Changes to a minibinder against a DUF2283 domain-containing protein

The target was a DUF2283 domain-containing protein from Actinomycetes, possibly a single domain of it: MQISYDAPADAAYIRLGGPLTPGQASQQLHSIQTPGGRGEITLDFDDAGHLLGVEVLSASAVLSPEVLAAATALD

The starting binder was a 73-residue minibinder: QVIFELKSDEQLKSAERIYKNISDRYYSKENEGLRLEKDGKYISVTLLENAPNHENKYGIAKLFVKILEKVMQ

Folding the sequences together gives this model.
């Protein structure tokens, strides 16, 4: 499990397995509001319905500082 | 199509980084669903008709635009 964080965009991606291959994330549940409308989540799934990863928008408002500190920077 | 005005070279670098991340996650080089183009001081995001087998192609485009808006402020 790996978390990457793009600080300028304030967006994080939580990858449950290894690196995604092109087109592997074929299904999404998008535009999911976090409690209080502080951020937004997208869930990525493969064709079989397995959860592959989670995109977190406004990540600094949604993920704890400890989680963000453990994330790999993308810039 | 959504268009942003570039105010710095850093905004262009951020847009290209985000585009690469999104494209690598959802598309291949031969079957891109989104296109990012630069024209002078502007960049544009276009949702392509040929996006493969994604009933969620509009959701992916919306996600990309929302992330870009954070860096284009």
């Amino acid at each position: 499990m790996q978390i990457s964080y793009d600080a300028p965009a304030d967006a994080a991606y939580i990858r449950l397995g290894g690196p995604l291959t092109p087109g592997q994330a074929s299904q999404q549940l998008h535009s999911i509001q976090t409690p209080g409308g502080r951020g937004e989540i997208t869930l990525d799934f493969d064709d079989a319905g397995h959860l592959l990863g989670v995109e977190v928008l406004s990540a600094s408002a949604v993920l704890s500082p400890e989680v963000l500190a453990a994330a790999t920077a993308l810039d | 199509q959504v268009i942003f005005e570039l105010k710095s070279d850093e905004q262009l670098k951020s847009a290209e980084r985000i585009y690469k991340n999104i494209s690598d996650r959802y598309y291949s080089k031969e079957n891109e669903g989104l296109r990012l183009e630069k024209d002078g001081k502007y960049i544009s995001v276009t949702l392509l008709e040929n996006a493969p087998n994604h009933e969620n192609k509009y959701g992916i485009a919306k996600l990309f635009v929302k992330i870009l808006e954070k860096v284009m402020q």

Every structure and outcome described here came from a model's prediction, not from an experiment.

The first mutant carried I67->M, and its predicted effect on binding was favorable. On the binder's second helix, I67 had rested against target L57, whereas methionine reached target A9 and A11. A longer, unbranched side chain probably fitted more easily over these small nonpolar residues. Elsewhere, binder S28 met target P22 and binder N56 hydrogen-bonded to the backbone of target A25, while some packing against target L20 and Q28 was lost. This became the best design so far.

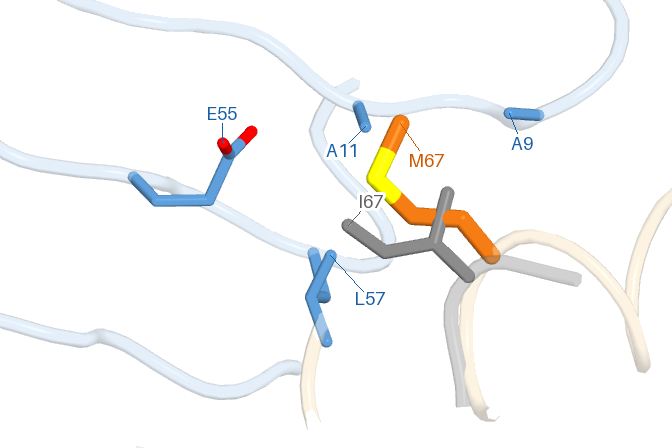
Binder I67->M beside target A9, A11, E55 and L57, with the old side chain in gray, the new one in orange and target residues in blue. Dashes in these pictures mark polar contacts in a single prediction; the discussion ignores those that don't recur across predictions.

With R25->L and V71->Y, the binder was predicted to hold the target far more loosely than the best design so far. On the first helix, R25 had lain against target Y13 and formed a salt bridge with target E55. On the second, V71 had covered target P8 and A9. The mutant could not be placed reliably on the target, so the lost charge and the bulky ring were only possible causes. Neither change was kept.

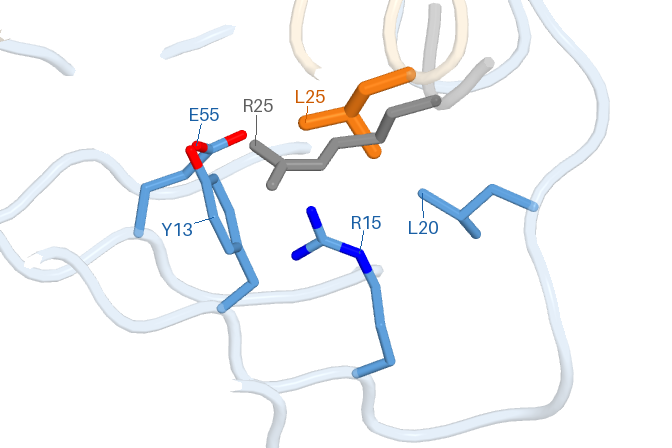
Binder R25->L with target Y13, R15, L20 and E55.

If R17->A, I18->P and N21->R were made together on the first helix, binding was expected to be comparable to that of the best design so far. Alanine gave up the salt bridge from binder R17 to target D6 and the contact with target D75. The new R21, however, paired with target D6 and E55, which may have made up the loss. Binder position 18 only grazed the target before and after. The changes were set aside.

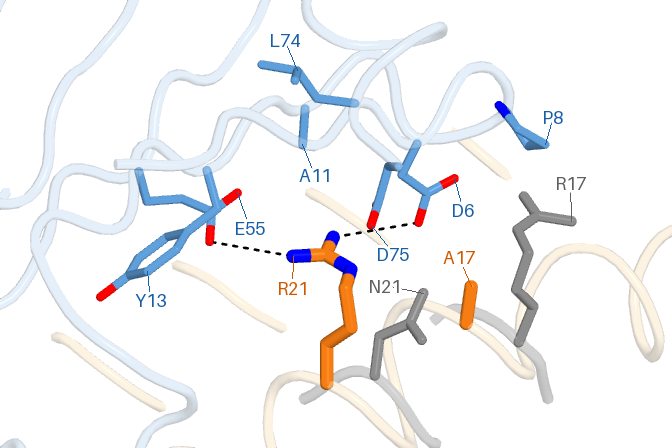
Binder N21->R and R17->A near target D6, E55, L74 and D75.

Applied to the best design so far, R17->Y with K70->R was predicted to be detrimental to binding. Tyrosine lost the salt bridge to target D6 and only brushed that residue and target D75. On the second helix, R70 stayed against target A9 and added a salt bridge to target D10 and a hydrogen bond to target S58. Those gains apparently did not offset removing a positive charge from between two aspartates, and the pair was dropped.

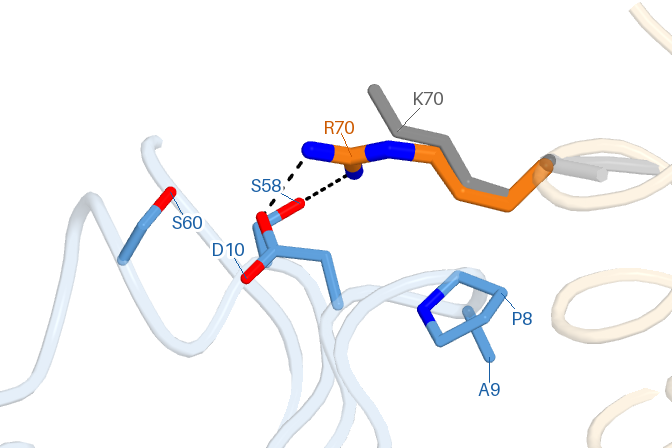
Binder K70->R with target A9, D10 and S58.

In terms of predicted binding, N21->R, N53->D and M67->L left the binder on par with the best design so far. R21 again formed a salt bridge with target D6, while D53, in a binder loop, scarcely reached target S26. L67 left target A9 and A11 for target L57, where the original isoleucine had sat. A gain at binder position 21 may have balanced a loss at 67, but the effects could not be separated. None was carried forward.

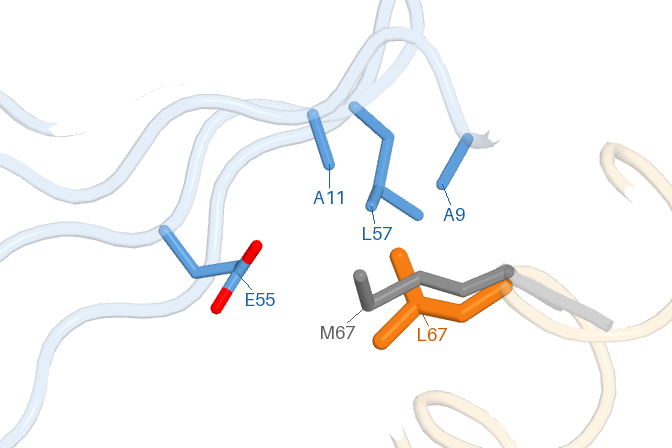
Binder M67->L with target A9, A11, E55 and L57.

In the model, I18->Y with S28->Y rendered the binder far less sticky toward the target. Binder I18 had lightly touched target D6 and A9, and binder S28, in a loop, had leaned on target P22. Either site may have lacked room for an aromatic ring, but no dependable complex emerged to show this. The best design so far still carried only I67->M.

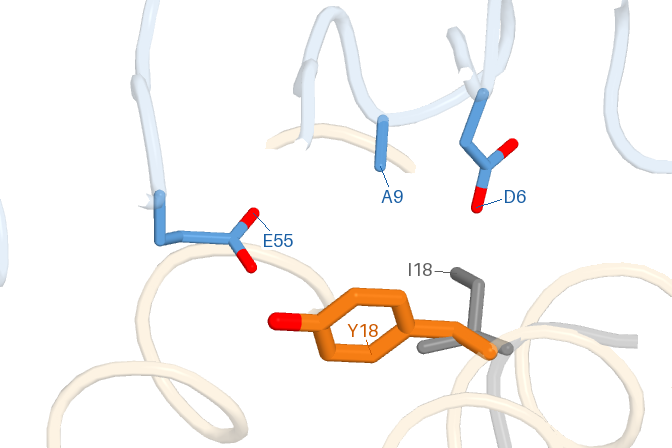
Binder I18->Y with target D6, A9 and E55.

The next mutant carried R17->Q and V71->E, and its predicted effect on binding was strongly unfavorable. Glutamine removed the charge that had paired with target D6, and glutamate put a charge where valine had met the nonpolar target residues P8 and A9. Both were plausible liabilities, although the mutant's position on the target was too uncertain for new contacts to be read. It was discarded.

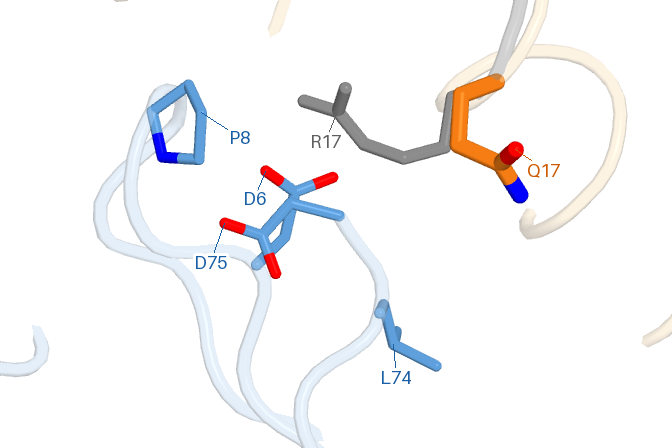
Binder R17->Q, laid onto the earlier design's pose, with target D6, P8, L74 and D75.

With N56->H and V71->W, the binder was predicted to bind far more loosely than the best design so far. In its loop, binder N56 had hydrogen-bonded to the backbone of target A25 and touched target Q28. Histidine may have disturbed that arrangement, or tryptophan may have been too large beside target P8 and A9. The model gave no trustworthy complex to settle the matter, and neither change was retained.

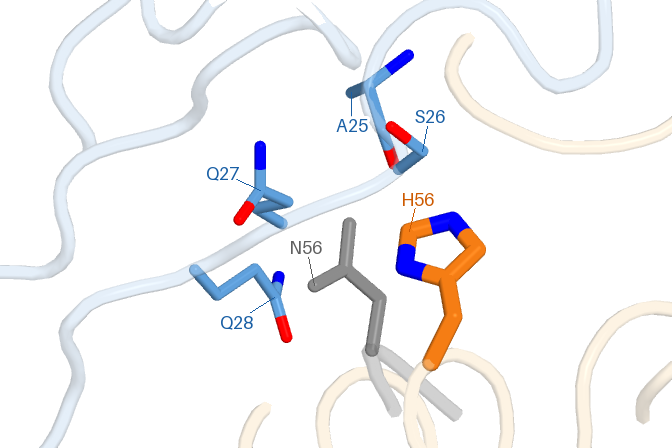
Binder N56->H with target A25, S26, Q27 and Q28.

If I18->V, G59->E and L63->K were made, binding was expected to be better. On the second helix, E59 lay against target H30 and hydrogen-bonded to target S31, where glycine had offered almost nothing. K63 kept leucine's contact with target L57 and turned plain packing into a salt bridge with target E55 and a hydrogen bond with target T42. Lysine's carbon chain and charged tip seemed suited to this mixed surface. Binder V18 stayed marginal, and binder D24 gained a backbone hydrogen bond with target G23. No single change could be credited, and all three entered the best design so far.

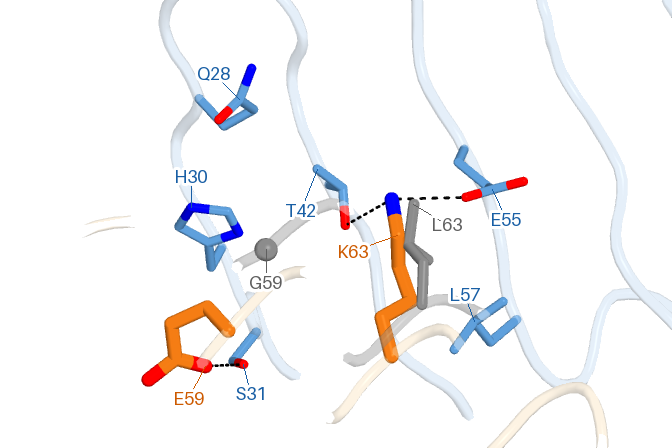
Binder L63->K and G59->E with target H30, S31, T42, E55 and L57.

Applied to this updated binder, N21->M with N56->K was predicted to be detrimental to binding. Binder N56 had by then been hydrogen-bonding to target Q28 and H30, and lysine instead bonded to the backbone of target S26. Binder M21 only skimmed target E55 and L74, and the bond between binder D24 and target G23 disappeared. The short amide may have suited the loop better than a long charged chain. The pair was not kept.

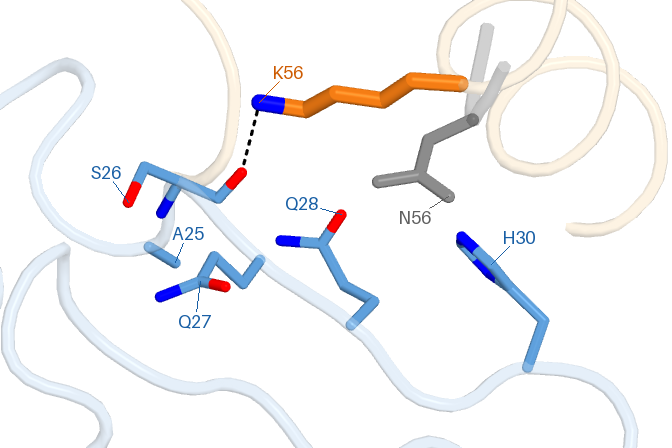
Binder N56->K with target S26, Q28 and H30.

In terms of predicted binding, D24->N with E59->F made the binder superior to the best design so far. F59 gave up the hydrogen bond to target S31 but spanned target H30 and T42, a surface that a flat ring could plausibly cover well. On the first helix, N24 kept the backbone bond to target G23 and added contact with target P22. Binder M67 also regained contact with target A9. Both changes were carried forward.

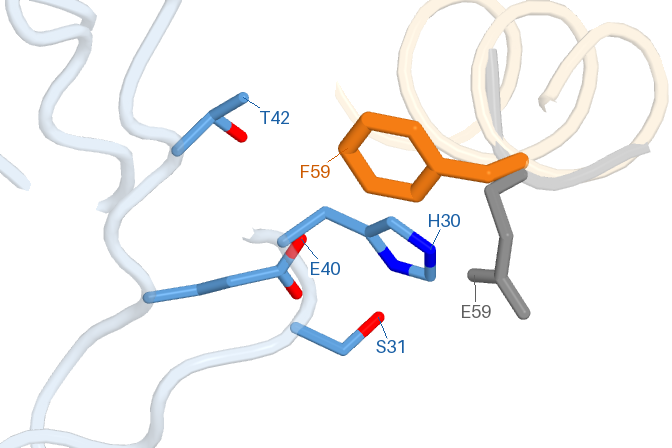
Binder E59->F with target H30, S31, E40 and T42.

In the model, M67->Q rendered the binder less sticky than the best design so far. Methionine had nestled among target A9, E55 and L57. Glutamine touched target A9, A11 and L57 and hydrogen-bonded to target E55, while binder S14 lost contact with target P8. The side chains are similar in length, so placing a polar amide in this largely nonpolar patch probably cost more than the new bond returned. Methionine stayed.

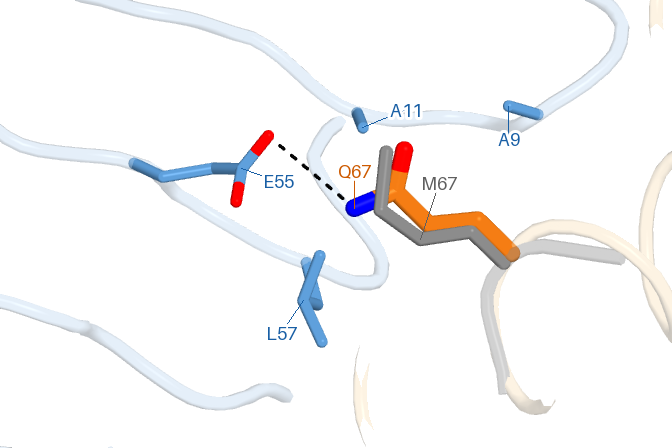
Binder M67->Q with target A9, A11, E55 and L57.

The next mutant carried M67->W and V71->L, and its predicted effect on binding was strongly unfavorable. These positions lay one turn apart on the second helix and both touched target A9, with V71 also packing against target P8 and sharing a backbone hydrogen bond with it. Enlarging both may have kept the helix from seating, though no reliable bound structure was available to check this. The mutant was dropped.

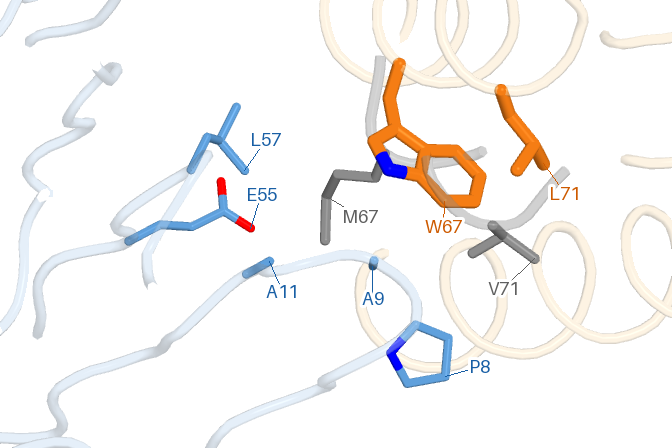
Binder M67->W and V71->L with target P8, A9, A11, E55 and L57.

With F59->V, the binder was predicted to bind more loosely than the best design so far. Valine still touched target H30 but fell short of target T42, and binder M67 lost its contact with target A9. Because this change came alone, it supported a contribution from phenylalanine itself, probably through the ring's reach, although valine is also less at home in a helix. F59 was retained.

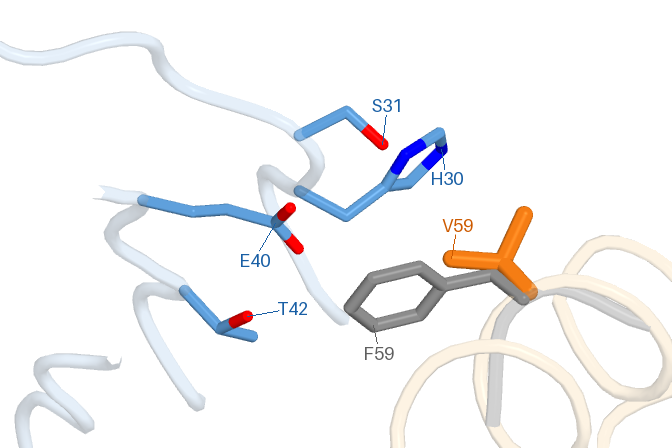
Binder F59->V with target H30, S31, E40 and T42.

If Y27->A was made, binding was expected to be poorer. Binder Y27, in the loop after the first helix, had formed a backbone hydrogen bond with target G23. Alanine made no lasting contact, and the backbone bond between binder R25 and target A25 also vanished. Since alanine has the same backbone atoms, the tyrosine side chain presumably helped hold this stretch in shape. The change was not adopted.

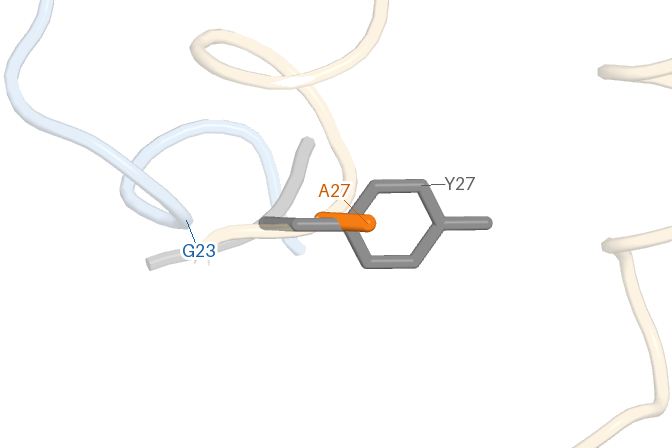
Binder Y27->A with target G23.

Applied to the best design so far, Y42->R was predicted to be beneficial for binding. This position lay on the binder's third strand, and neither side chain made steady contact with the target. The only difference noted at the interface was the loss of the hydrogen bond from binder K63 to target T42, so the contacts did not explain the gain. The mutant became the best design so far.

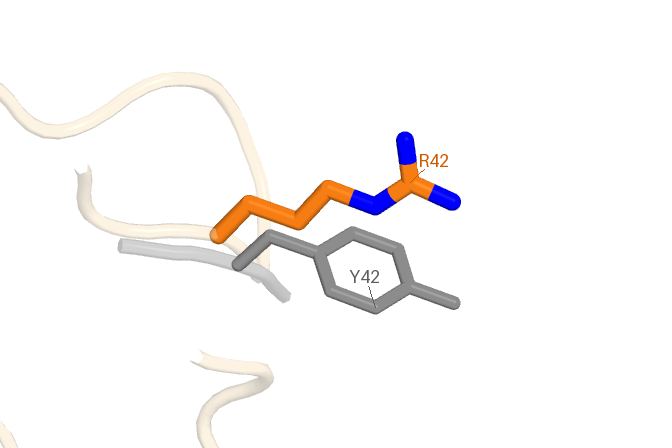
Binder Y42->R, with no target residue close enough to be drawn.

In terms of predicted binding, N53->E with F59->E made the binder inferior to the best design so far. Binder N53 had hydrogen-bonded to target Q28 and the backbone of target S26, whereas E53 found no stable partner. E59 kept contact with target H30 but lost target T42, to which binder K63 bonded again. Either loss could have accounted for the decline, and neither change was kept.

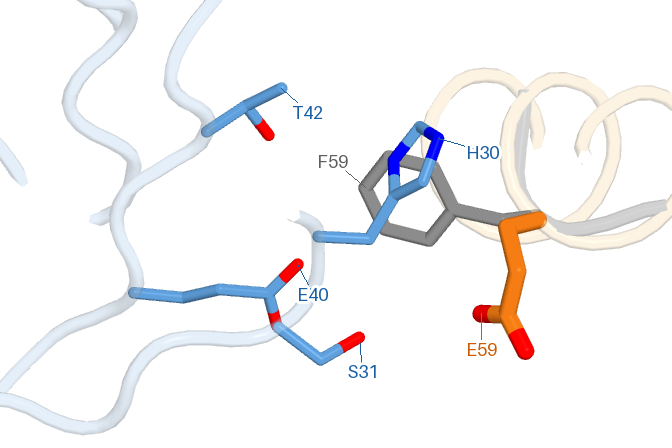
Binder F59->E with target H30, S31, E40 and T42.

The best design overall carried I18->V, D24->N, Y42->R, G59->F, L63->K and I67->M. It was predicted to bind far better than the starting binder, and its interface was modelled with confidence. Its sequence was: QVIFELKSDEQLKSAERVYKNISNRYYSKENEGLRLEKDGKRISVTLLENAPNHENKYFIAKKFVKMLEKVMQ

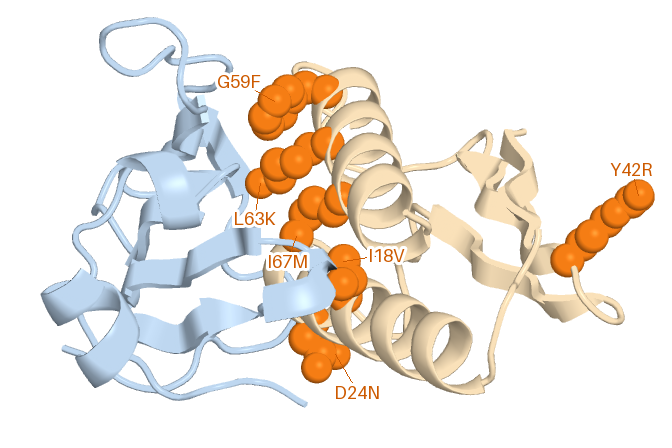
The whole final complex, with the target in pale blue, the binder in pale orange and the side chains that differ from the start as orange spheres.

On the binder's second helix, the predictions favored an aromatic ring at position 59 across target H30 and T42, a flexible nonpolar chain such as methionine at 67 near target A9 and L57, and a compact valine at 71 against target P8 and A9. They also favored designs that met the target's acidic residues with positive charges: binder R17 paired with target D6, binder R25 and K63 with target E55, and binder K66 with target E40. Binder Y26 hydrogen-bonded to target D44, while the backbone of binder N24, R25 and Y27 engaged target G23 and A25. Short amides at binder 53 and 56 served target S26, Q28 and H30, and arginine was preferred at binder 42 for no evident reason.

The predictions disfavored glutamine at binder 67, valine at 59 and alanine at 27, each tested alone. Less certainly, because other changes came with them, they argued against removing binder R17 without a nearby replacement charge, removing R25, exchanging the loop asparagines once these were hydrogen-bonded to the target, and putting tyrosines at 18 and 28. Every mutant that gave binder position 71 a larger or charged side chain was predicted to bind far worse, always alongside a second change, which left valine the safest choice there.